Interviewer: The target is a DUF1311 domain-containing protein from Campylobacterota.

Target sequence: MKKFLLLAIVSLAFADMKTSQIVAIDAIIQTYKSRLACLENNEANFCIDKFPLDQRSDTLAKTFAMSFPKAFYASKLQRDIKILEKQKLCFGRAVSEIEAKKCFNQF

Starting minibinder: MSEREERKKKVKEAKKNILKRLAYQFMDGFMRDYEFYYRAYVYAKKKKKKKKKGGEDEEEEIDEEELEKEAKEEIKKIIKKLLKILEE

Modelled complex:
Amino acid sequence: MKKFLLLAIVSLAFADMKTSQIVAIDAIIQTYKSRLACLENNEANFCIDKFPLDQRSDTLAKTFAMSFPKAFYASKLQRDIKILEKQKLCFGRAVSEIEAKKCFNQF
Amino acid sequence: MSEREERKKKVKEAKKNILKRLAYQFMDGFMRDYEFYYRAYVYAKKKKKKKKKGGEDEEEEIDEEELEKEAKEEIKKIIKKLLKILEE
């Protein structure tokens, strides 16, 4: 009885962690895809302000976009989306905390 | 706190951590591949100088060594600024 209760508690905590990561990854991917579509006809600062994430991340994105051509910011977004999609799949496949922790550092 | 509110807090924290890791990964790659970004910066500056001259007949030779030195200093400033923002 105790052994099964401990395994159930660990399994629920692990599933909750995976879900939180996957939901967060999807939210960032959707924001980055919205920014990419916006960049086709708009300046980078406008697109970042229209589809915000958080203060530090957006300040960093604006600083990068002001320092380099708009196409470089678009390429950075596409690269980040690819990384995030791979991380999402990694978390989806992980069956242990050790495997999930590896997802943070891959890609 | 309800279960839904606790979940939202965990997702918000996960999002913040993911964005921070992406920024560190970018800076690490930027530092490793900075020659690519530095050359792109030099190229963009060359296009701006040609536009400002407005198609003048006289063709001035661009000192690429001086532009490269100038671009390296500007890229260092950009990296320092990005790192400062990241470590806030």

Designer: Every structure and outcome here is a model's prediction, not an experimental measurement.

Interviewer: Does Y37W+L82M weaken or strengthen the binder's grip?

Designer: It strengthens the predicted grip, and this mutant becomes the incumbent. Binder Trp37, in the first helix, keeps the tyrosine's contacts with target Phe68 and Phe72 and adds Phe64. Binder Met82, in the third helix, also reaches that Phe64 while still touching target Leu60 and Thr63. A broader ring and a longer, flexible chain plausibly cover this aromatic patch better, though either could be responsible.

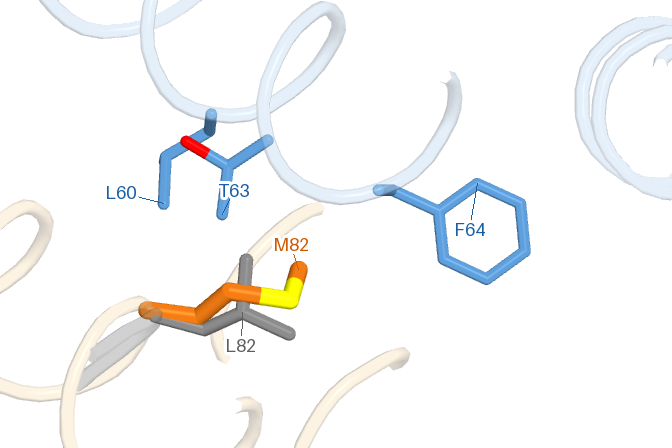
L82M beside target Leu60, Thr63 and Phe64, with the old side chain gray, the new one orange and target residues blue. Dashes in these pictures mark polar contacts in a single prediction; the text counts only contacts that most of the models share.

Interviewer: Is K15V+K16N+L19S+R21L harmful or helpful to the complex?

Designer: Very harmful, the model predicts. Binder Lys15 lies across target Ala24, Ala27 and Ile28, and the shorter valine loses Ala27. Binder Leu19 nestles against target Ile28, Leu53 and Ser57; serine trades all that for a hydrogen bond to target Asp54, probably poor compensation. The other replacements keep similar contacts.

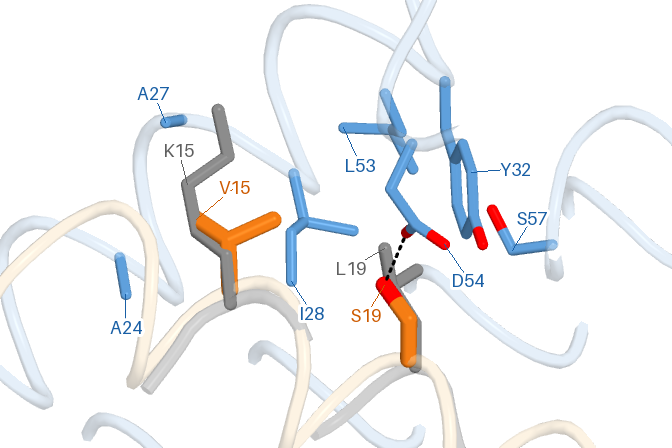
K15V and L19S near target Ala24, Ala27, Ile28, Leu53, Asp54 and Ser57.

Interviewer: Is I18H+L19N+R21L+I85Y favourable for binding?

Designer: No, it is predicted to be strongly unfavourable, and the model cannot place the binder reliably. Binder Ile18 and Leu19 both meet target Ile28 in the incumbent, so polar replacements may spoil a greasy contact, but there is no trustworthy structure to check.

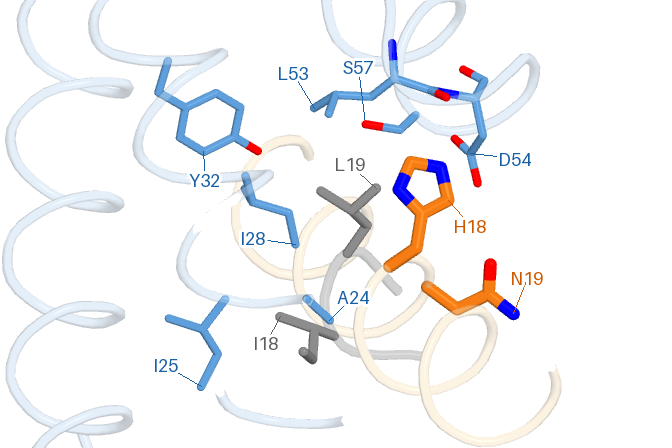
I18H and L19N laid onto the earlier design's pose, near target Ala24, Ile25, Ile28 and Leu53.

Interviewer: Does K15H+I18M+F30Y retain less affinity than the incumbent?

Designer: Yes, far less predicted affinity. Binder His15 keeps only target Ile28, while Met18 leaves target Ala24 and reaches Phe104. Binder Tyr30 stays on target Phe68. Binder Val11 also loses target Ala24, so I suspect a poorer fit along that helix, which a new salt bridge from binder Asp33 to target Arg79 doesn't offset.

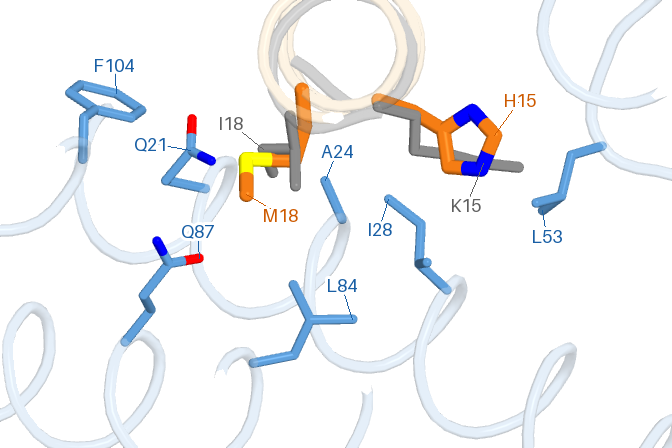
I18M and K15H near target Ala24, Ile28 and Phe104.

Interviewer: What does E6M+A14R+I78F do to the grip?

Designer: It strengthens it in the prediction, making this the new incumbent. Where alanine only grazes the target, binder Arg14 lies along target Met17, Ser20 and Gln21 and hydrogen-bonds to Gln21. Binder Phe78 extends the isoleucine's contact with target Ser67 to Thr63, Phe64 and Phe68. Both seem to cover unused surface, while binder Met6 makes no lasting contact.

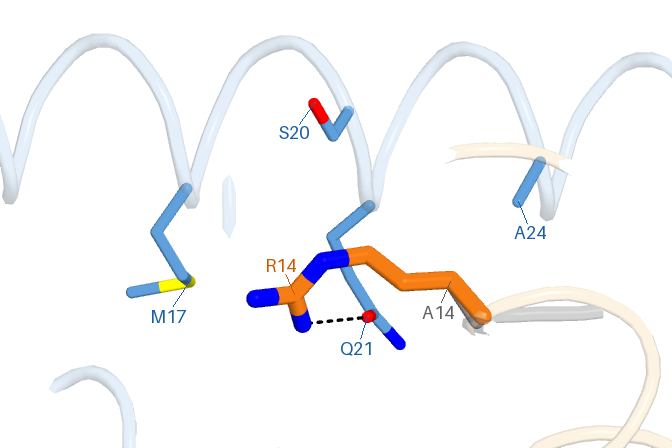
A14R beside target Met17, Ser20, Gln21 and Ala24.

Interviewer: Does K16Q+I18V+Q25R+A44Q help or harm the complex?

Designer: It is predicted to help, and all four replacements carry forward into the incumbent. Binder Arg25 swaps a hydrogen bond to the backbone of target Phe107 for packing against that residue and Ile83, while binder Gln44 gains target Pro69. Binder Val18 touches less than isoleucine, keeping only target Ile28, and binder Gln16 still just brushes target Asp54. The added packing may explain the gain, but no replacement is isolated.

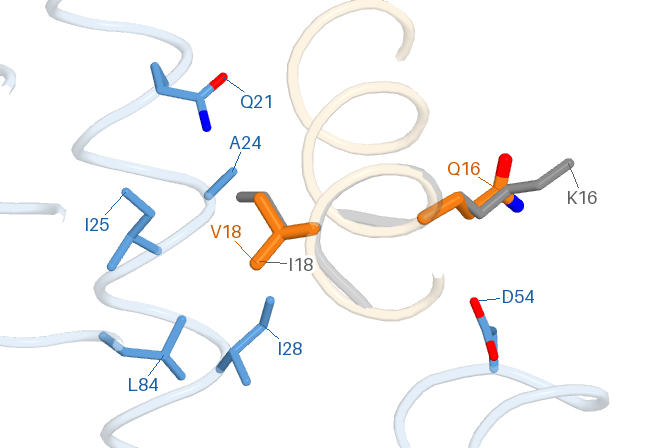
I18V and K16Q near target Ala24, Ile25, Ile28 and Asp54.

Interviewer: Would V18A+Y41K+L86F be a favourable change?

Designer: No, the model finds it unfavourable. Binder Ala18 hardly reaches target Ile28, and binder Lys15 loses target Ala24 and Ala27. Those losses may outweigh the additions: binder Lys41 hydrogen-bonds to the backbone of target Ser67, and binder Phe86 touches target Arg56 as well as Leu60.

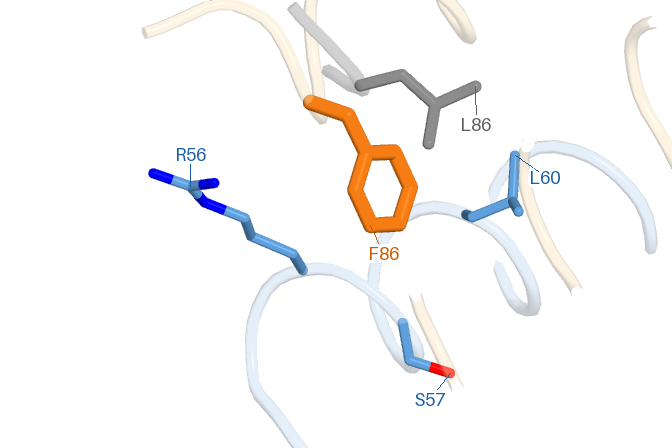
L86F beside target Arg56, Ser57 and Leu60.

Interviewer: Does the V11I+L19V+R25Y mutant hold less affinity than the incumbent?

Designer: Yes, its computed affinity is lower. Binder Ile11 and Tyr25 keep their predecessors' partners, but binder Val19 no longer reaches target Leu53. Valine is hydrophobic too, so leucine's extra length may matter here.

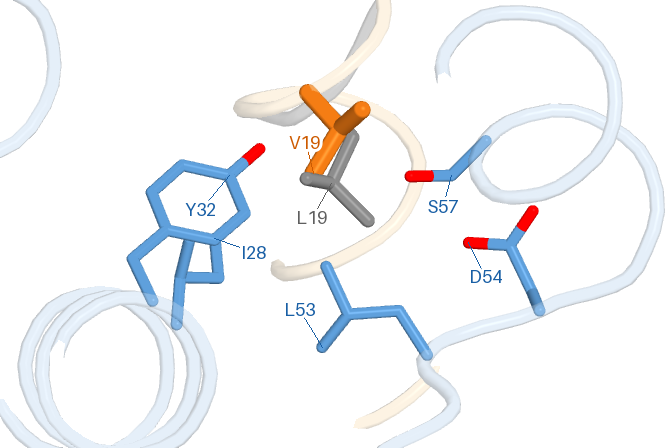
L19V near target Ile28, Leu53 and Ser57.

Interviewer: Does A23M+K84S loosen or tighten the grip?

Designer: It loosens the modelled grip. Binder Met23 settles against target Leu60, which alanine only skims, and binder position 84 has no stable contact either way. Elsewhere, binder Lys20 loses its packing with target Arg56, and binder Tyr41 with target Phe68. The contacts offer no clear cause.

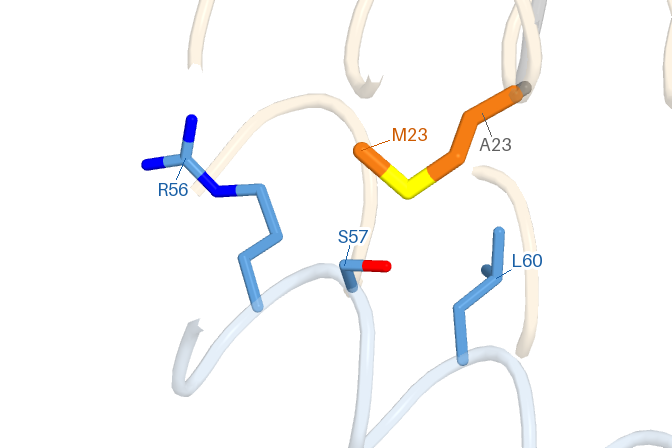
A23M beside target Arg56, Ser57 and Leu60.

Interviewer: Is A23M+F78I+K84S+L86V harmful or helpful?

Designer: Neither; it is predicted to be roughly neutral, so the incumbent stays. Binder Ile78 keeps only target Ser67, but binder Phe30 and Met82 pick up target Phe64. Binder Met23 now spans target Arg56, Ser57 and Leu60, and binder Val86 makes a backbone hydrogen bond with that arginine. Adding F78I+L86V thus cancels the previous mutant's loss, so phenylalanine at 78 looks dispensable in this setting.

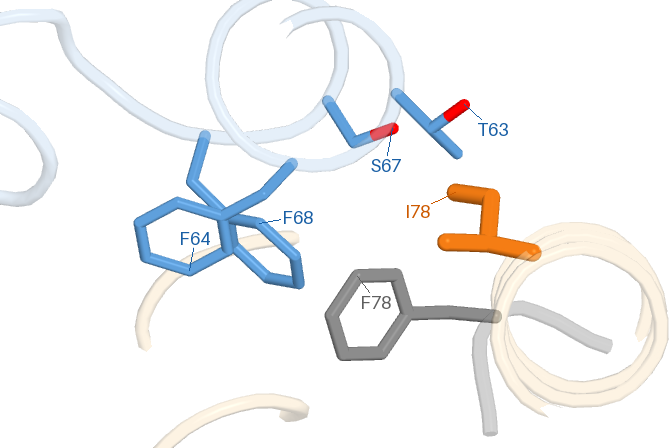
F78I beside target Thr63, Phe64, Ser67 and Phe68.

Interviewer: Does F78A+M82F+L86Q+E88D favour binding?

Designer: No, the prediction is much worse. Binder Ala78 all but abandons the target's aromatic patch, and binder Phe82 gains target Phe64 but loses Thr63. Binder Gln86 exchanges packing on target Leu60 for a hydrogen bond to Arg56, which binder Asp88 scarcely touches. The third helix probably gives up too much hydrophobic contact.

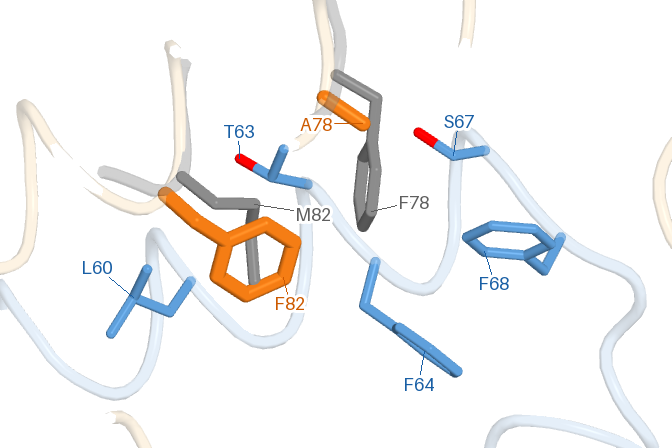
M82F and F78A near target Leu60, Thr63, Phe64, Ser67 and Phe68.

Interviewer: Does V11L+A23M keep less affinity than the incumbent?

Designer: Yes, much less, as modelled. Binder Leu11 keeps target Val23 and Ala24 but loses Ser20, and the salt bridge from binder Lys10 to target Asp16 disappears. Leucine's shape may unsettle this end of the helix. Binder Met23, now touching target Leu60 and Lys76, could share the blame.

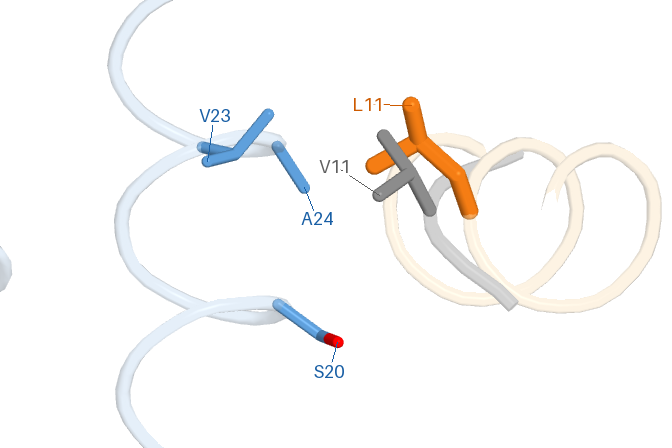
V11L beside target Ser20, Val23 and Ala24.

Interviewer: Is the grip weaker or stronger with K15F+I85Y?

Designer: Far weaker in the prediction. Binder Phe15 leaves target Ala24 and Ala27, keeps Ile28 and takes up Leu53, which binder Leu19 loses. Binder Tyr85 shifts from target Thr59 toward Arg56 and Ser57, keeping Leu60. The bulky rings appear to disturb the existing fit.

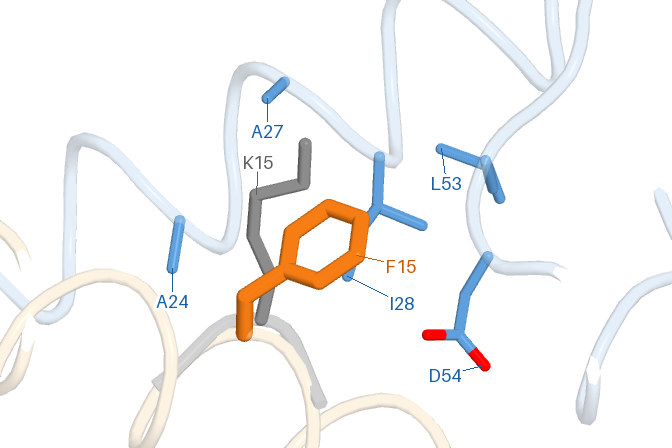
K15F near target Ala24, Ala27, Ile28 and Leu53.

Interviewer: Does K15N+Q16Y+A40S harm or help?

Designer: It does severe harm, according to the model, which finds no reliable bound arrangement. Asparagine lacks the long hydrocarbon stem of binder Lys15, and serine puts a hydroxyl where binder Ala40 meets target Phe72. Either might hurt, as might the tyrosine.

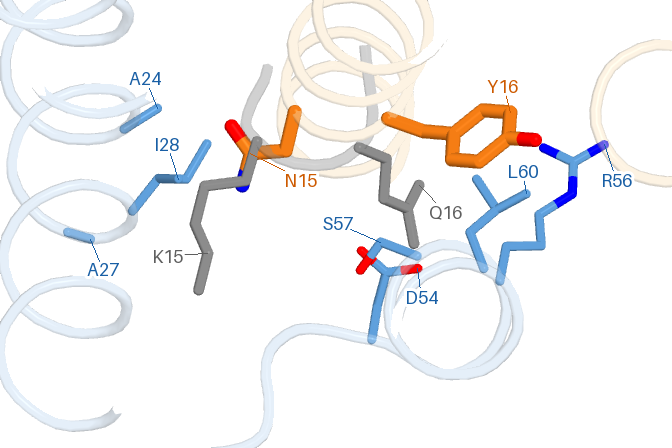
K15N and Q16Y near target Ala24, Ala27, Ile28 and Asp54.

Interviewer: Is R14A+K15H+F78I a favourable combination?

Designer: No, it is computed to be unfavourable. Binder Ala14 gives up target Met17 and the hydrogen bond to Gln21. Binder His15 again misses target Ala24 and Ala27, and binder Ile78 retreats to target Ser67. Since F78I appears in a neutral mutant, I suspect the first two more.

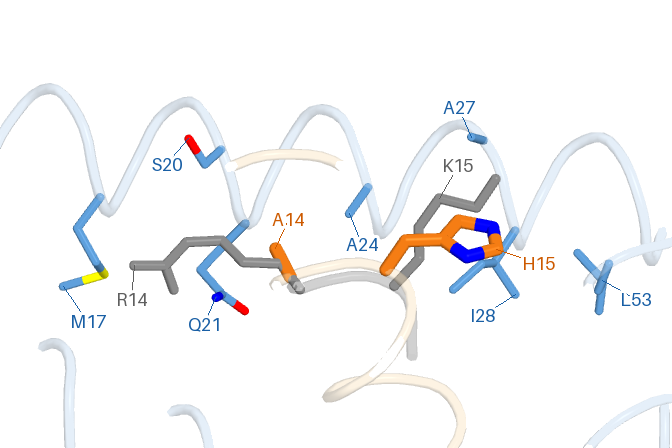
R14A and K15H near target Met17, Gln21, Ala24, Ala27 and Ile28.

Interviewer: Does L19A+R21K+F78W+E88W retain less affinity than the incumbent?

Designer: Yes, predicted affinity falls sharply. Binder Ala19 is nearly out of reach of target Ile28 and Ser57, and binder Lys21 loosens the arginine's contact with target Phe104. Binder Trp78 keeps the aromatic patch but loses target Thr63. Binder Trp88 adds packing with target Arg56 and Leu60, apparently too little to compensate.

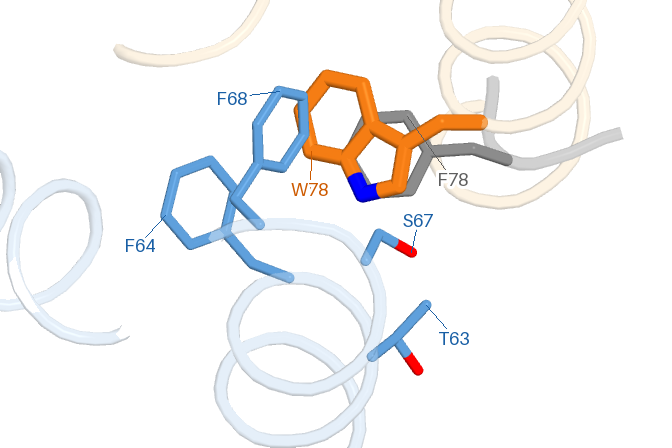
F78W beside target Thr63, Phe64, Ser67 and Phe68.

Interviewer: Does K9W+A40V weaken or strengthen the grip?

Designer: Neither; the predicted grip is essentially unchanged, and the incumbent stands. Binder position 9 stays clear of the target, and binder Val40 meets target Phe72 as alanine does. That spot seems to tolerate a slightly larger hydrophobic group.

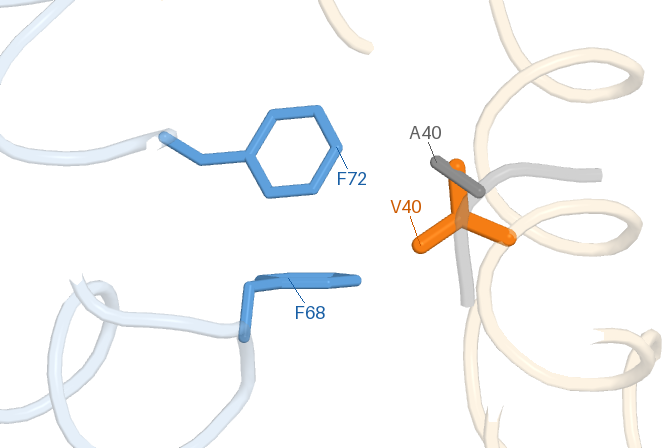
A40V beside target Phe68 and Phe72.

Interviewer: Is K20P+F26W+E88R helpful or harmful?

Designer: Harmful in the model, and the binder shifts position. Binder Pro20 removes a positive charge near target Arg56, but also the packing there, and proline tends to distort helices. Binder Trp26 adds target Leu60 and Ala61 to Phe64 and Lys76, while binder Arg88 makes a backbone hydrogen bond with target Arg56. The cost may lie farther away, where binder Lys10 loses its salt bridge and Val11 loses target Ser20 and Val23.

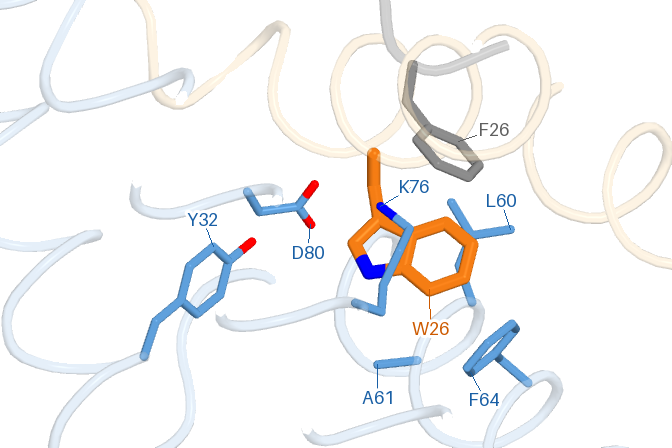
F26W with the old binder laid onto the new pose, near target Leu60, Ala61, Phe64 and Lys76.

Interviewer: Is V11I+Q16L favourable for binding?

Designer: It is neutral by prediction, so it isn't kept. Binder Ile11 preserves valine's contacts with target Ser20, Val23 and Ala24, perhaps because both branch close to the backbone, unlike leucine. Binder Leu16 rests against target Asp54, a charged partner with little to offer it.

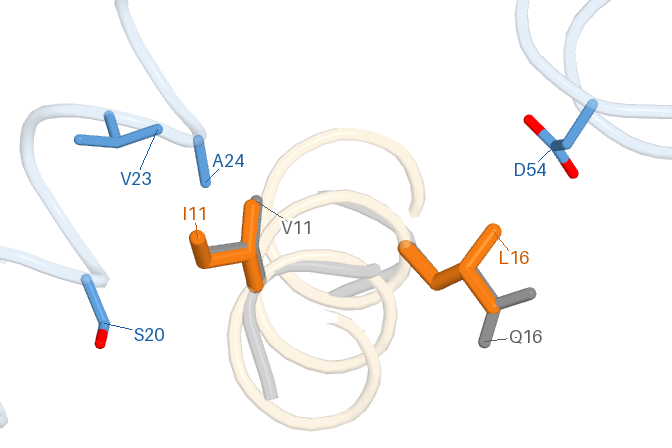
V11I and Q16L near target Ser20, Val23, Ala24 and Asp54.

Interviewer: Which design comes out best?

Designer: The one combining Y37W+L82M, E6M+A14R+I78F and K16Q+I18V+Q25R+A44Q. It is predicted to bind far better than the start, with a confidently modelled interface.

Final sequence: MSEREMRKKKVKERKQNVLKRLAYRFMDGFMRDYEFWYRAYVYQKKKKKKKKKGGEDEEEEIDEEELEKEAKEEIKKFIKKMLKILEE

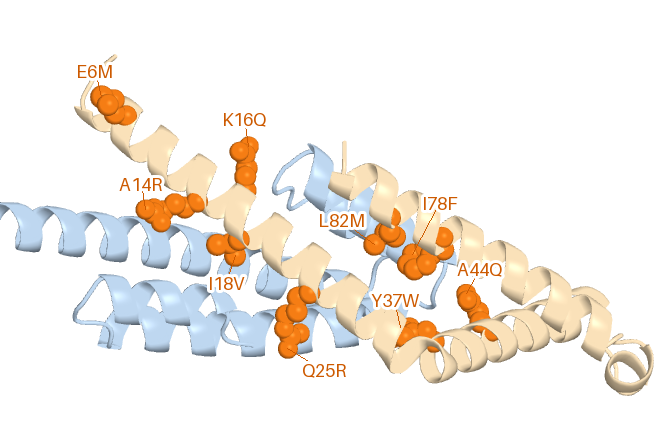
The final complex, with the target pale blue, the binder pale orange and side chains that differ from the start as orange spheres.

Interviewer: What does this target want from a binder?

Designer: The predictions favour broad hydrophobic packing from the first and third helices, though replacements come in groups, so individual roles are inferred. Around target Ala24 and Ile28, they favour valine or isoleucine at binder positions 11 and 18, lysine's long stem at 15 and leucine at 19. Every mutant replacing Lys15 or Leu19 fares worse. Nearby, binder Lys10 pairs with target Asp16, and binder Arg14 with target Gln21.

The target's Phe64, Phe68 and Phe72 suit aromatic binder residues at 26, 30, 37 and 41, with phenylalanine, or in some settings isoleucine, at 78. Binder Met82, Ile85 and Leu86 cover target Leu60, while binder Arg21 and Arg25 lie against target Phe104 and Phe107.

The predictions argue against alanine at binder positions 18, 19 or 78, leucine at 11, rings at 15 or 85, and trading hydrophobic packing for a lone hydrogen bond.